# Tuning a minibinder against a Mesorhizobium integrase

The target is an integrase, or possibly one domain of it, from an unclassified Mesorhizobium.

Target sequence: MSKRDRELITELKAVLISQQYSPVVIRNYCAYAQEFLDCLAQRKILVADVTKARVERYLCDAIALFRRHRGRRPGPRWQQIPCAGIHALLRLVQGQWPPAPKATCAADALRFTICDEYETWLREERGFARPSIDAFLSEARHFLAWQLERCGANDLRIWASATSTGIWTCVR

Starting binder: SEELEEKFDQQLFETYKQHVDAIKNGDTSVTAEQIFDEAAEKAGLSEEDANLVREKRIGFIAFLLKKFLGIQ

Co-folded model of the target and the binder:
Amino acid sequence: MSKRDRELITELKAVLISQQYSPVVIRNYCAYAQEFLDCLAQRKILVADVTKARVERYLCDAIALFRRHRGRRPGPRWQQIPCAGIHALLRLVQGQWPPAPKATCAADALRFTICDEYETWLREERGFARPSIDAFLSEARHFLAWQLERCGANDLRIWASATSTGIWTCVR
Amino acid sequence: SEELEEKFDQQLFETYKQHVDAIKNGDTSVTAEQIFDEAAEKAGLSEEDANLVREKRIGFIAFLLKKFLGIQ
């Protein structure tokens, strides 16, 4: 493991401690993040350049390896801990993970802005731990996707004020 | 339960719409609890069903009111 990779894992540990994760969770997340970094190093992929598809491929390969070594499929929730560890590393390095879906229209941009501001409010004004924030965001994303599908883009602006962002002008 | 959430979400959106114009015109009395309770009533939710949906939605409604519409 390179000097930079050791520094990243040390920084990840510090961040997880500050976010009040349990010691067992921190140890497991850091172990899975290290395995992922080792894989990236072998493939000469910079952690800053990692895509969603790369992570999905890595997890699929990990399942295949588990089957080869254990003779059975892992349980349906086996990926949750490795996935969470890798995601925490990528949030540290890339600033946001999963990557924001690229807005294909003004309605997507508005939904993403609402969710980004909700995350900030949950973290900074309500002080929730990351697992709780992720659960709340999942519910908010589900609701907004439903609303867009049912009611269309023009009605999304009702949820957001006409504040200083350019997003409002695109949704009009 | 999926059907239940959909009925609630439809009434939540309509109830929020009914209040947003009043809020923009200076009505500061509206609360997340009021919007939630009205939406649950219009959707025909029992108290038990309303409690299940409340945990998923009430914080987001409060956020929308405070952050984007100026409700304390």

All structures and binding outcomes here are computed, not measured.

## Round 1: Q10H, F63Y, F68T

Binder Q10 touches target W146, F63 meets target E117, Y118 and W121, and F68 touches target A160. What do Q10H, F63Y and F68T do?

Predicted binding is about the same, so the starting design remains the current lead. H10 and Y63 keep the old partners, Y63 adds a hydrogen bond to E117, and T68 meets target W159 instead.

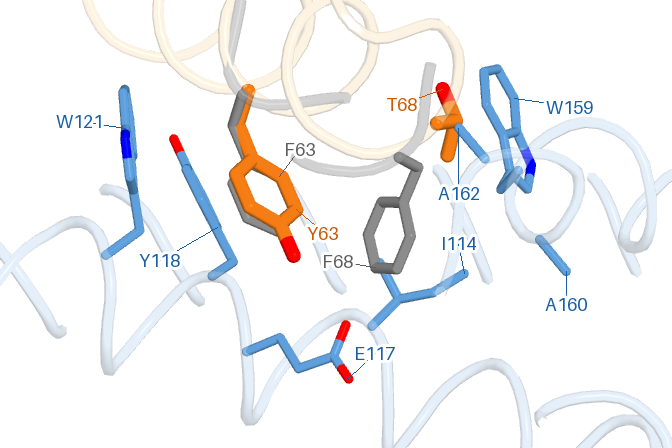
F68T and F63Y near target E117, Y118, W121 and W159, with old side chains gray, new ones orange and target residues blue. The close-ups each come from a single predicted structure, whose polar contacts are dashed; the description keeps to bonds found in a majority of the models.

## Round 2: Q10F, K17F, F60Y

Binder Q10 touches target W146, K17 touches target I158, and F60 nestles among target I114, Y118, A140, F143 and L144. How do Q10F, K17F and F60Y fare?

They are predicted to impair binding. No reliable placement emerges, so contacts cannot identify the cause.

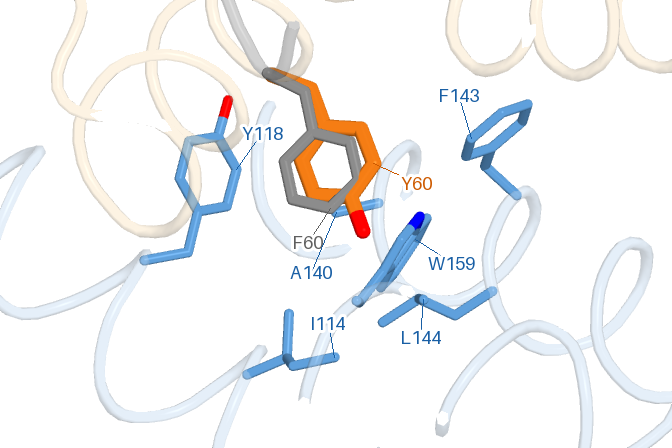
F60Y among target I114, Y118, A140, F143 and L144.

## Round 3: V20Y, F63I, L64M

Binder V20 meets target I158, F63 lies against target E117, Y118 and W121, and L64 touches target W159. What follows from V20Y, F63I and L64M?

A large predicted loss follows, with the binder's position uncertain. Removing the ring at 63 may cost aromatic packing, though any of the mutations could be responsible.

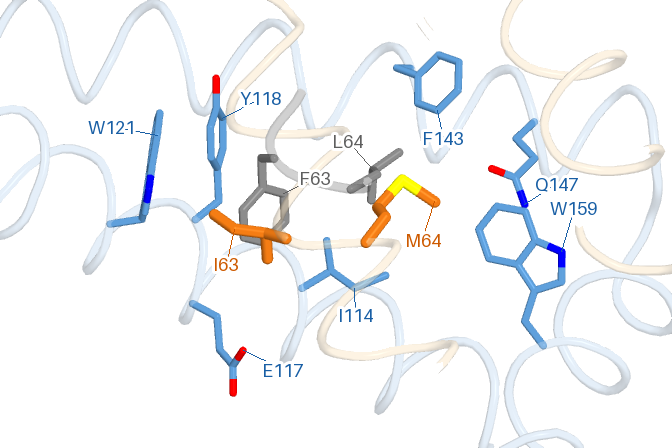
F63I and L64M near target Y118, W121 and W159.

## Round 4: F13E, Y16F, E41K

Binder F13 touches target Q147, C151, D155 and W159, Y16 touches target I158 and W159, and E41 has no steady partner. Do F13E, Y16F and E41K matter?

Predicted binding hardly moves. F16 keeps its partners, and K41 finds none. E13 hydrogen-bonds to Q147 but sits near the like-charged D155, effects that may offset each other.

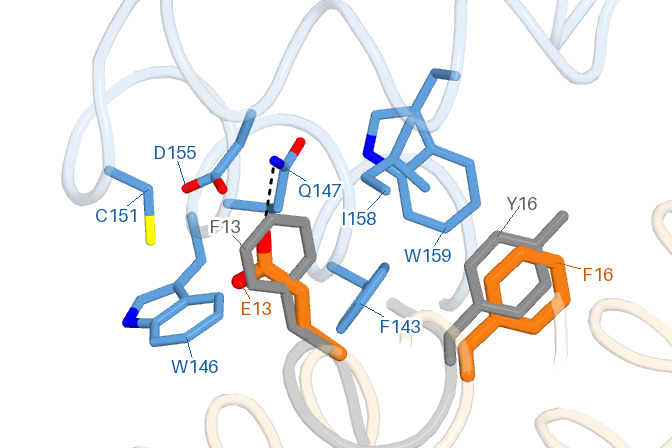
F13E and Y16F near target Q147, D155, I158 and W159.

## Round 5: Y16T, F60I, F63R

Binder Y16 rests against target I158 and W159, while F60 and F63 flank target Y118. What happens with Y16T, F60I and F63R?

The predicted loss is large, and the complex cannot be modelled reliably. Giving up all these rings together probably removes too much hydrophobic surface.

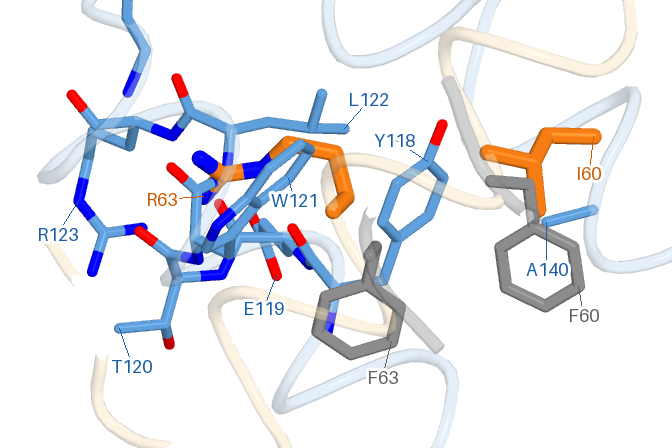
F60I and F63R, laid onto the earlier design's pose, near target Y118, W121 and A140.

## Round 6: F68E

Binder F68 touches target A160. What does the acidic replacement F68E do?

It leaves predicted binding essentially unchanged. E68 hydrogen-bonds to target S161, suggesting that a polar contact serves as well as a ring here.

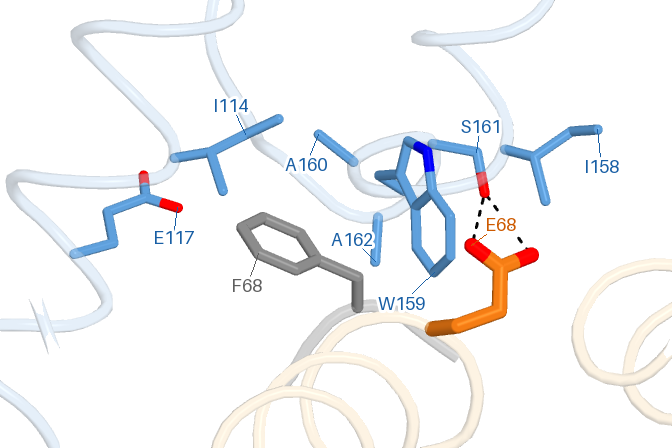
F68E near target A160 and S161.

## Round 7: Y16L, F60Y

Binder Y16 touches target I158 and W159, and F60 occupies the pocket around target Y118. How does the pair Y16L and F60Y compare?

Predicted binding holds level. L16 retains W159, while Y60 keeps most pocket contacts and makes a backbone hydrogen bond with Y118. Tyrosine evidently fits, so round 2's loss probably involved its other mutations.

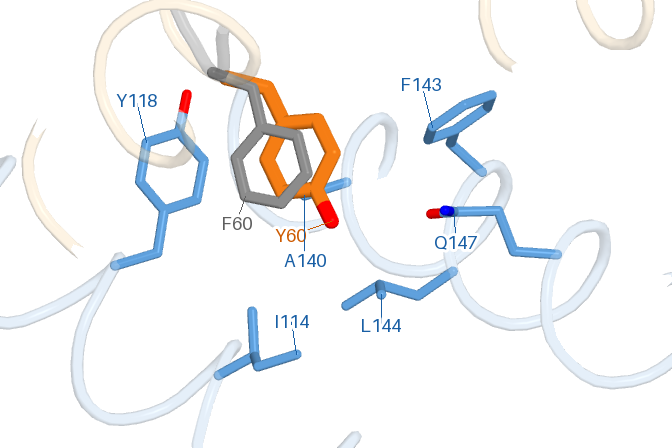
F60Y among target Y118, A140, F143 and L144.

## Round 8: E6Y, G59M

Binder E6 touches target W146, and G59 only grazes target Y118 and W121. What comes of E6Y and G59M?

The pair is predicted to improve binding and becomes the current lead. Y6 adds target R150, while M59 reaches target Y118, W121, L122, R126, F128 and F136. Flexible methionine plausibly fills a largely hydrophobic hollow that glycine left empty, although neither mutation is tested alone.

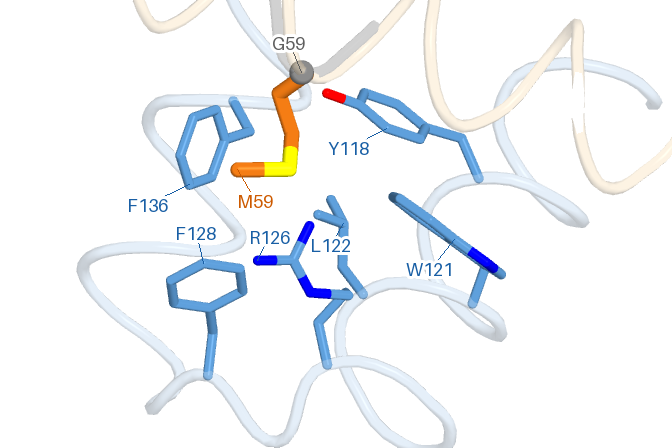
G59M among target Y118, W121, L122, R126, F128 and F136.

## Round 9: F13L

In the current lead, binder F13 touches target D155, I158 and W159. What is the effect of F13L?

It brings a predicted gain and is carried forward. L13 keeps the same partners, while binder L12 gains W159 and binder Y16 regains I158. The smaller side chain may let the first helix settle more snugly.

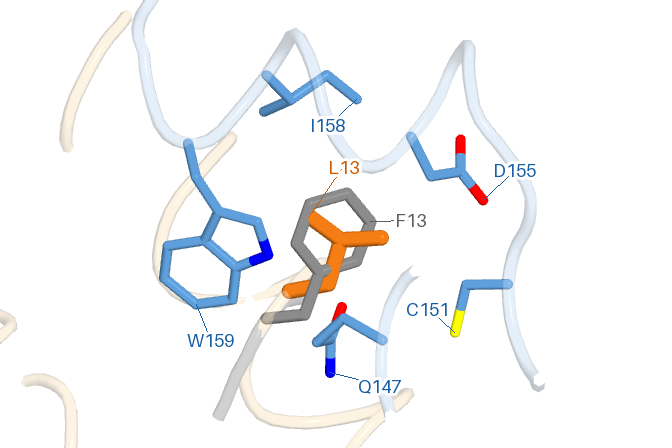
F13L near target D155, I158 and W159.

## Round 10: L13W, K56P, K66R

Binder L13 meets target D155, I158 and W159, K56 touches target A135, F136 and E139, and K66 brushes target W121 and E125. Where do L13W, K56P and K66R lead?

They lead to a predicted loss. P56 keeps F136 and E139, and R66 leans on W121. W13 makes broader contact and hydrogen-bonds to D155, but binder L12 and Y16 lose contacts, perhaps through crowding.

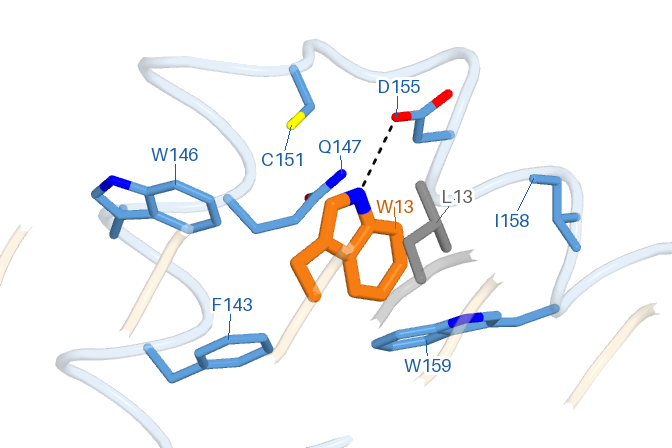
L13W near target F143, W146, Q147, D155 and W159.

## Round 11: E33R, K66R

Binder E33 has no steady target contact, and K66 lightly touches target W121 and E125. What do the arginines of E33R and K66R bring?

The result is a large predicted loss. R33 finds no partner, while R66 contacts W121 and forms a salt bridge with E125. These contacts do not explain the drop.

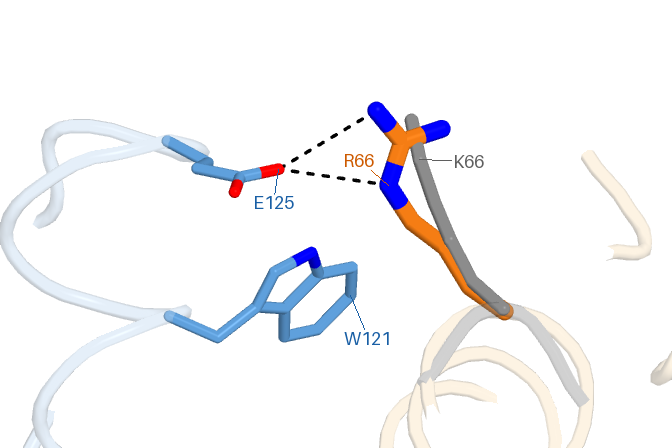
K66R beside target W121 and E125.

## Round 12: K24E, R57P, F60N

Binder K24 grazes target S161 and S164, R57 pairs with target E139 and touches F143, and F60 fills its pocket. How do K24E, R57P and F60N turn out?

They are predicted to impair binding severely, leaving no dependable binding position. Proline may distort the third helix, and asparagine offers little to a hydrophobic pocket.

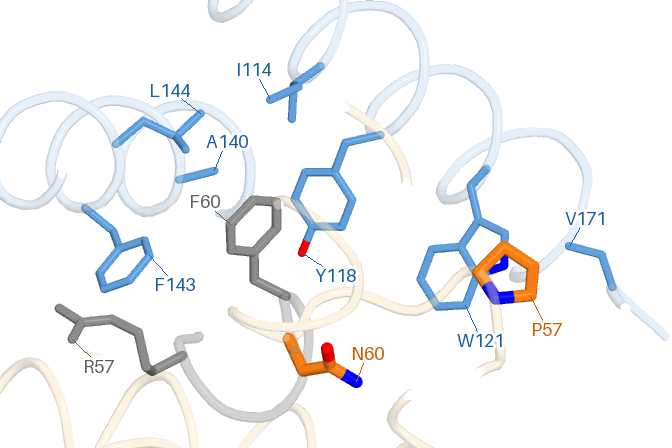
F60N and R57P near target Y118, A140, F143 and L144.

## Round 13: Y6K, L13Y

Binder Y6 rests against target R150, and L13 against target D155, I158 and W159. What changes with Y6K and L13Y?

This variant shows a predicted loss. K6 loses R150, whose charge it shares, and only skims target W146. Y13 hydrogen-bonds to D155, but binder L12 loses W159, again suggesting crowding.

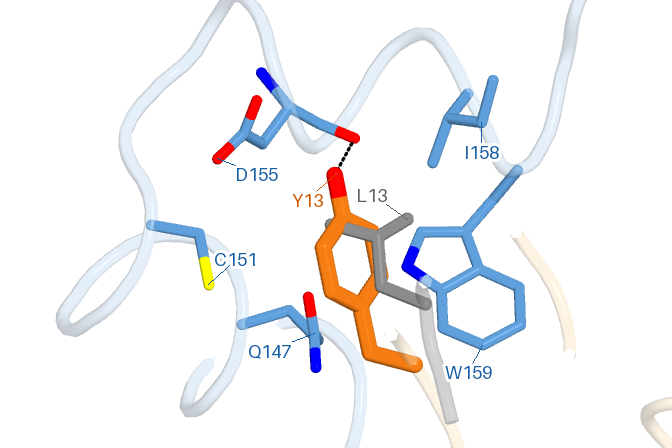
L13Y near target Q147, C151, D155, I158 and W159.

## Round 14: L13F, E55Q

Binder L13 touches target D155, I158 and W159, and E55 lies against target F136. What is the outcome of L13F with E55Q?

A large loss is predicted. F13 keeps its partners, but the contacts binder L12 and Y16 gained in round 9 disappear. Q55 nearly loses F136, so both mutations may contribute.

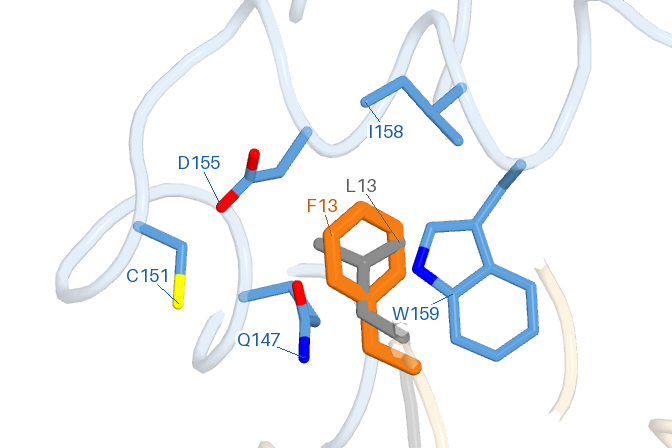
L13F near target D155, I158 and W159.

## Round 15: E55Y, F60D

Binder E55 contacts target F136, and F60 sits between target Y118 and L144. How does the target receive E55Y and F60D?

The pair gives a large predicted loss and no trustworthy placement. Burying aspartate's charge in a hydrophobic pocket is a likely cause, though E55Y may share the blame.

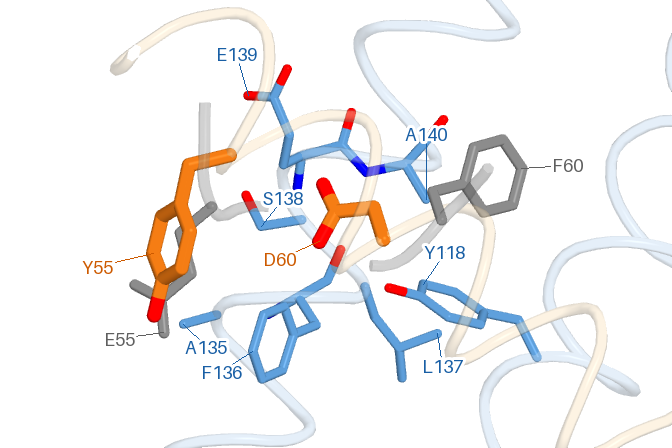
F60D and E55Y, laid onto the earlier design's pose, near target Y118, F136 and A140.

## Round 16: Y6E, K56P, R57M

Binder Y6 touches target R150, K56 meets target A135, F136 and E139, and R57 pairs with E139 and touches target F143. What do Y6E, K56P and R57M yield?

They are predicted to improve binding, giving a new current lead. E6 forms a salt bridge with R150 and touches target W146. P56 retains F136 and E139, while M57 keeps F143 without the salt bridge. Binder L13 trades target D155 and I158 for F143 and W146. Charge pairing and nonpolar packing may both help, but their shares are unknown.

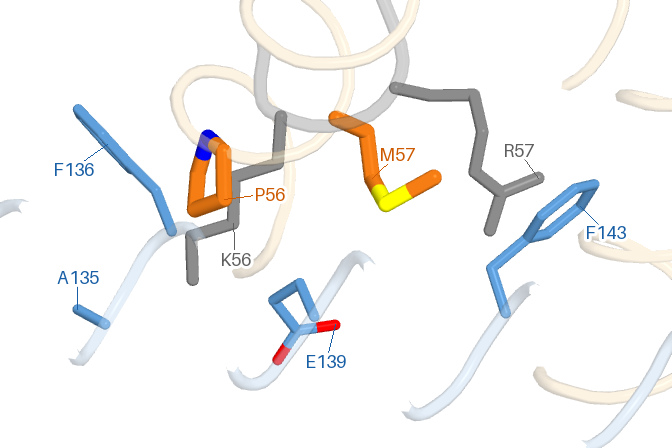
K56P and R57M near target A135, F136, E139 and F143.

## Round 17: P56S

Binder P56 contacts target F136 and E139. What does P56S do by itself?

It causes a large predicted loss. S56 keeps both partners, but binder L13 loses target F143, and binder K17 loses its salt bridge with target D155. Proline's rigid ring may help position the binder, though it did not prevent round 10's loss.

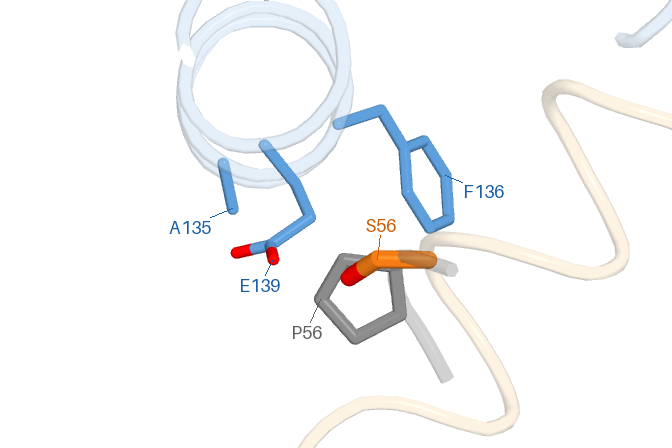
P56S near target A135, F136 and E139.

## Round 18: Q10E, F60N

Binder Q10 touches target W146, and F60 contacts target I114, Y118, A140 and L144. What results from Q10E and F60N?

They are predicted to impair binding greatly, and the binder shifts. E10 still touches W146. N60 keeps A140 and a backbone hydrogen bond with Y118 but loses the other packing, probably leaving the pocket underfilled.

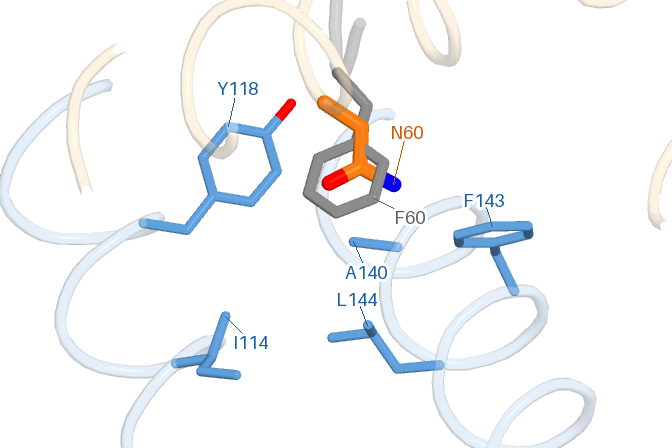
F60N among target I114, Y118, A140, F143 and L144.

## The resulting design

The best design is round 16's, a large predicted gain over the start with a confidently modelled interface. It carries F13L, K56P, R57M and G59M, with position 6 back to glutamate.

Final binder: SEELEEKFDQQLLETYKQHVDAIKNGDTSVTAEQIFDEAAEKAGLSEEDANLVREPMIMFIAFLLKKFLGIQ

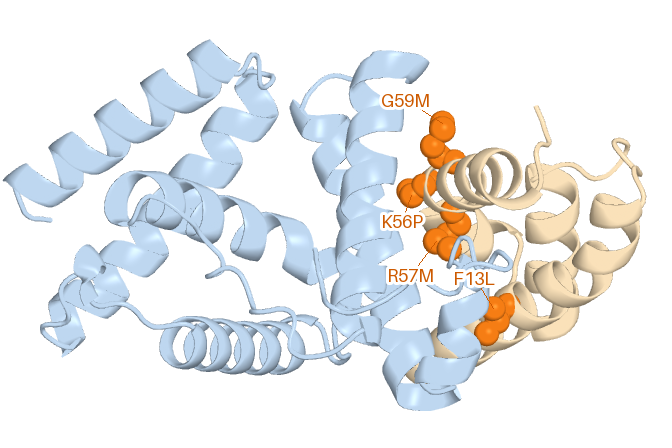
The final complex, with the target pale blue, the binder pale orange and side chains that differ from the start as orange spheres.

## What this target wants

The predictions favor a hydrophobic core on the binder's third helix: methionine at 59 between target W121 and F136, and aromatic rings at 60 and 63 around target Y118. Alongside these, they favor proline over serine at 56, and the best design has methionine at 57 against target F143.

On the first helix, leucine is preferred at 13, while 16 accepts tyrosine, phenylalanine or leucine against target W159. Around the core, binder E6, K17, K66 and K67 form modelled salt bridges with target R150, D155, E125 and E117, respectively. Binder position 68 tolerates polar replacements.

The predictions argue against small polar or charged residues at 60 and bulky rings at 13, although much of that evidence comes from combined mutations. An added hydrogen bond or salt bridge does not by itself assure a predicted gain.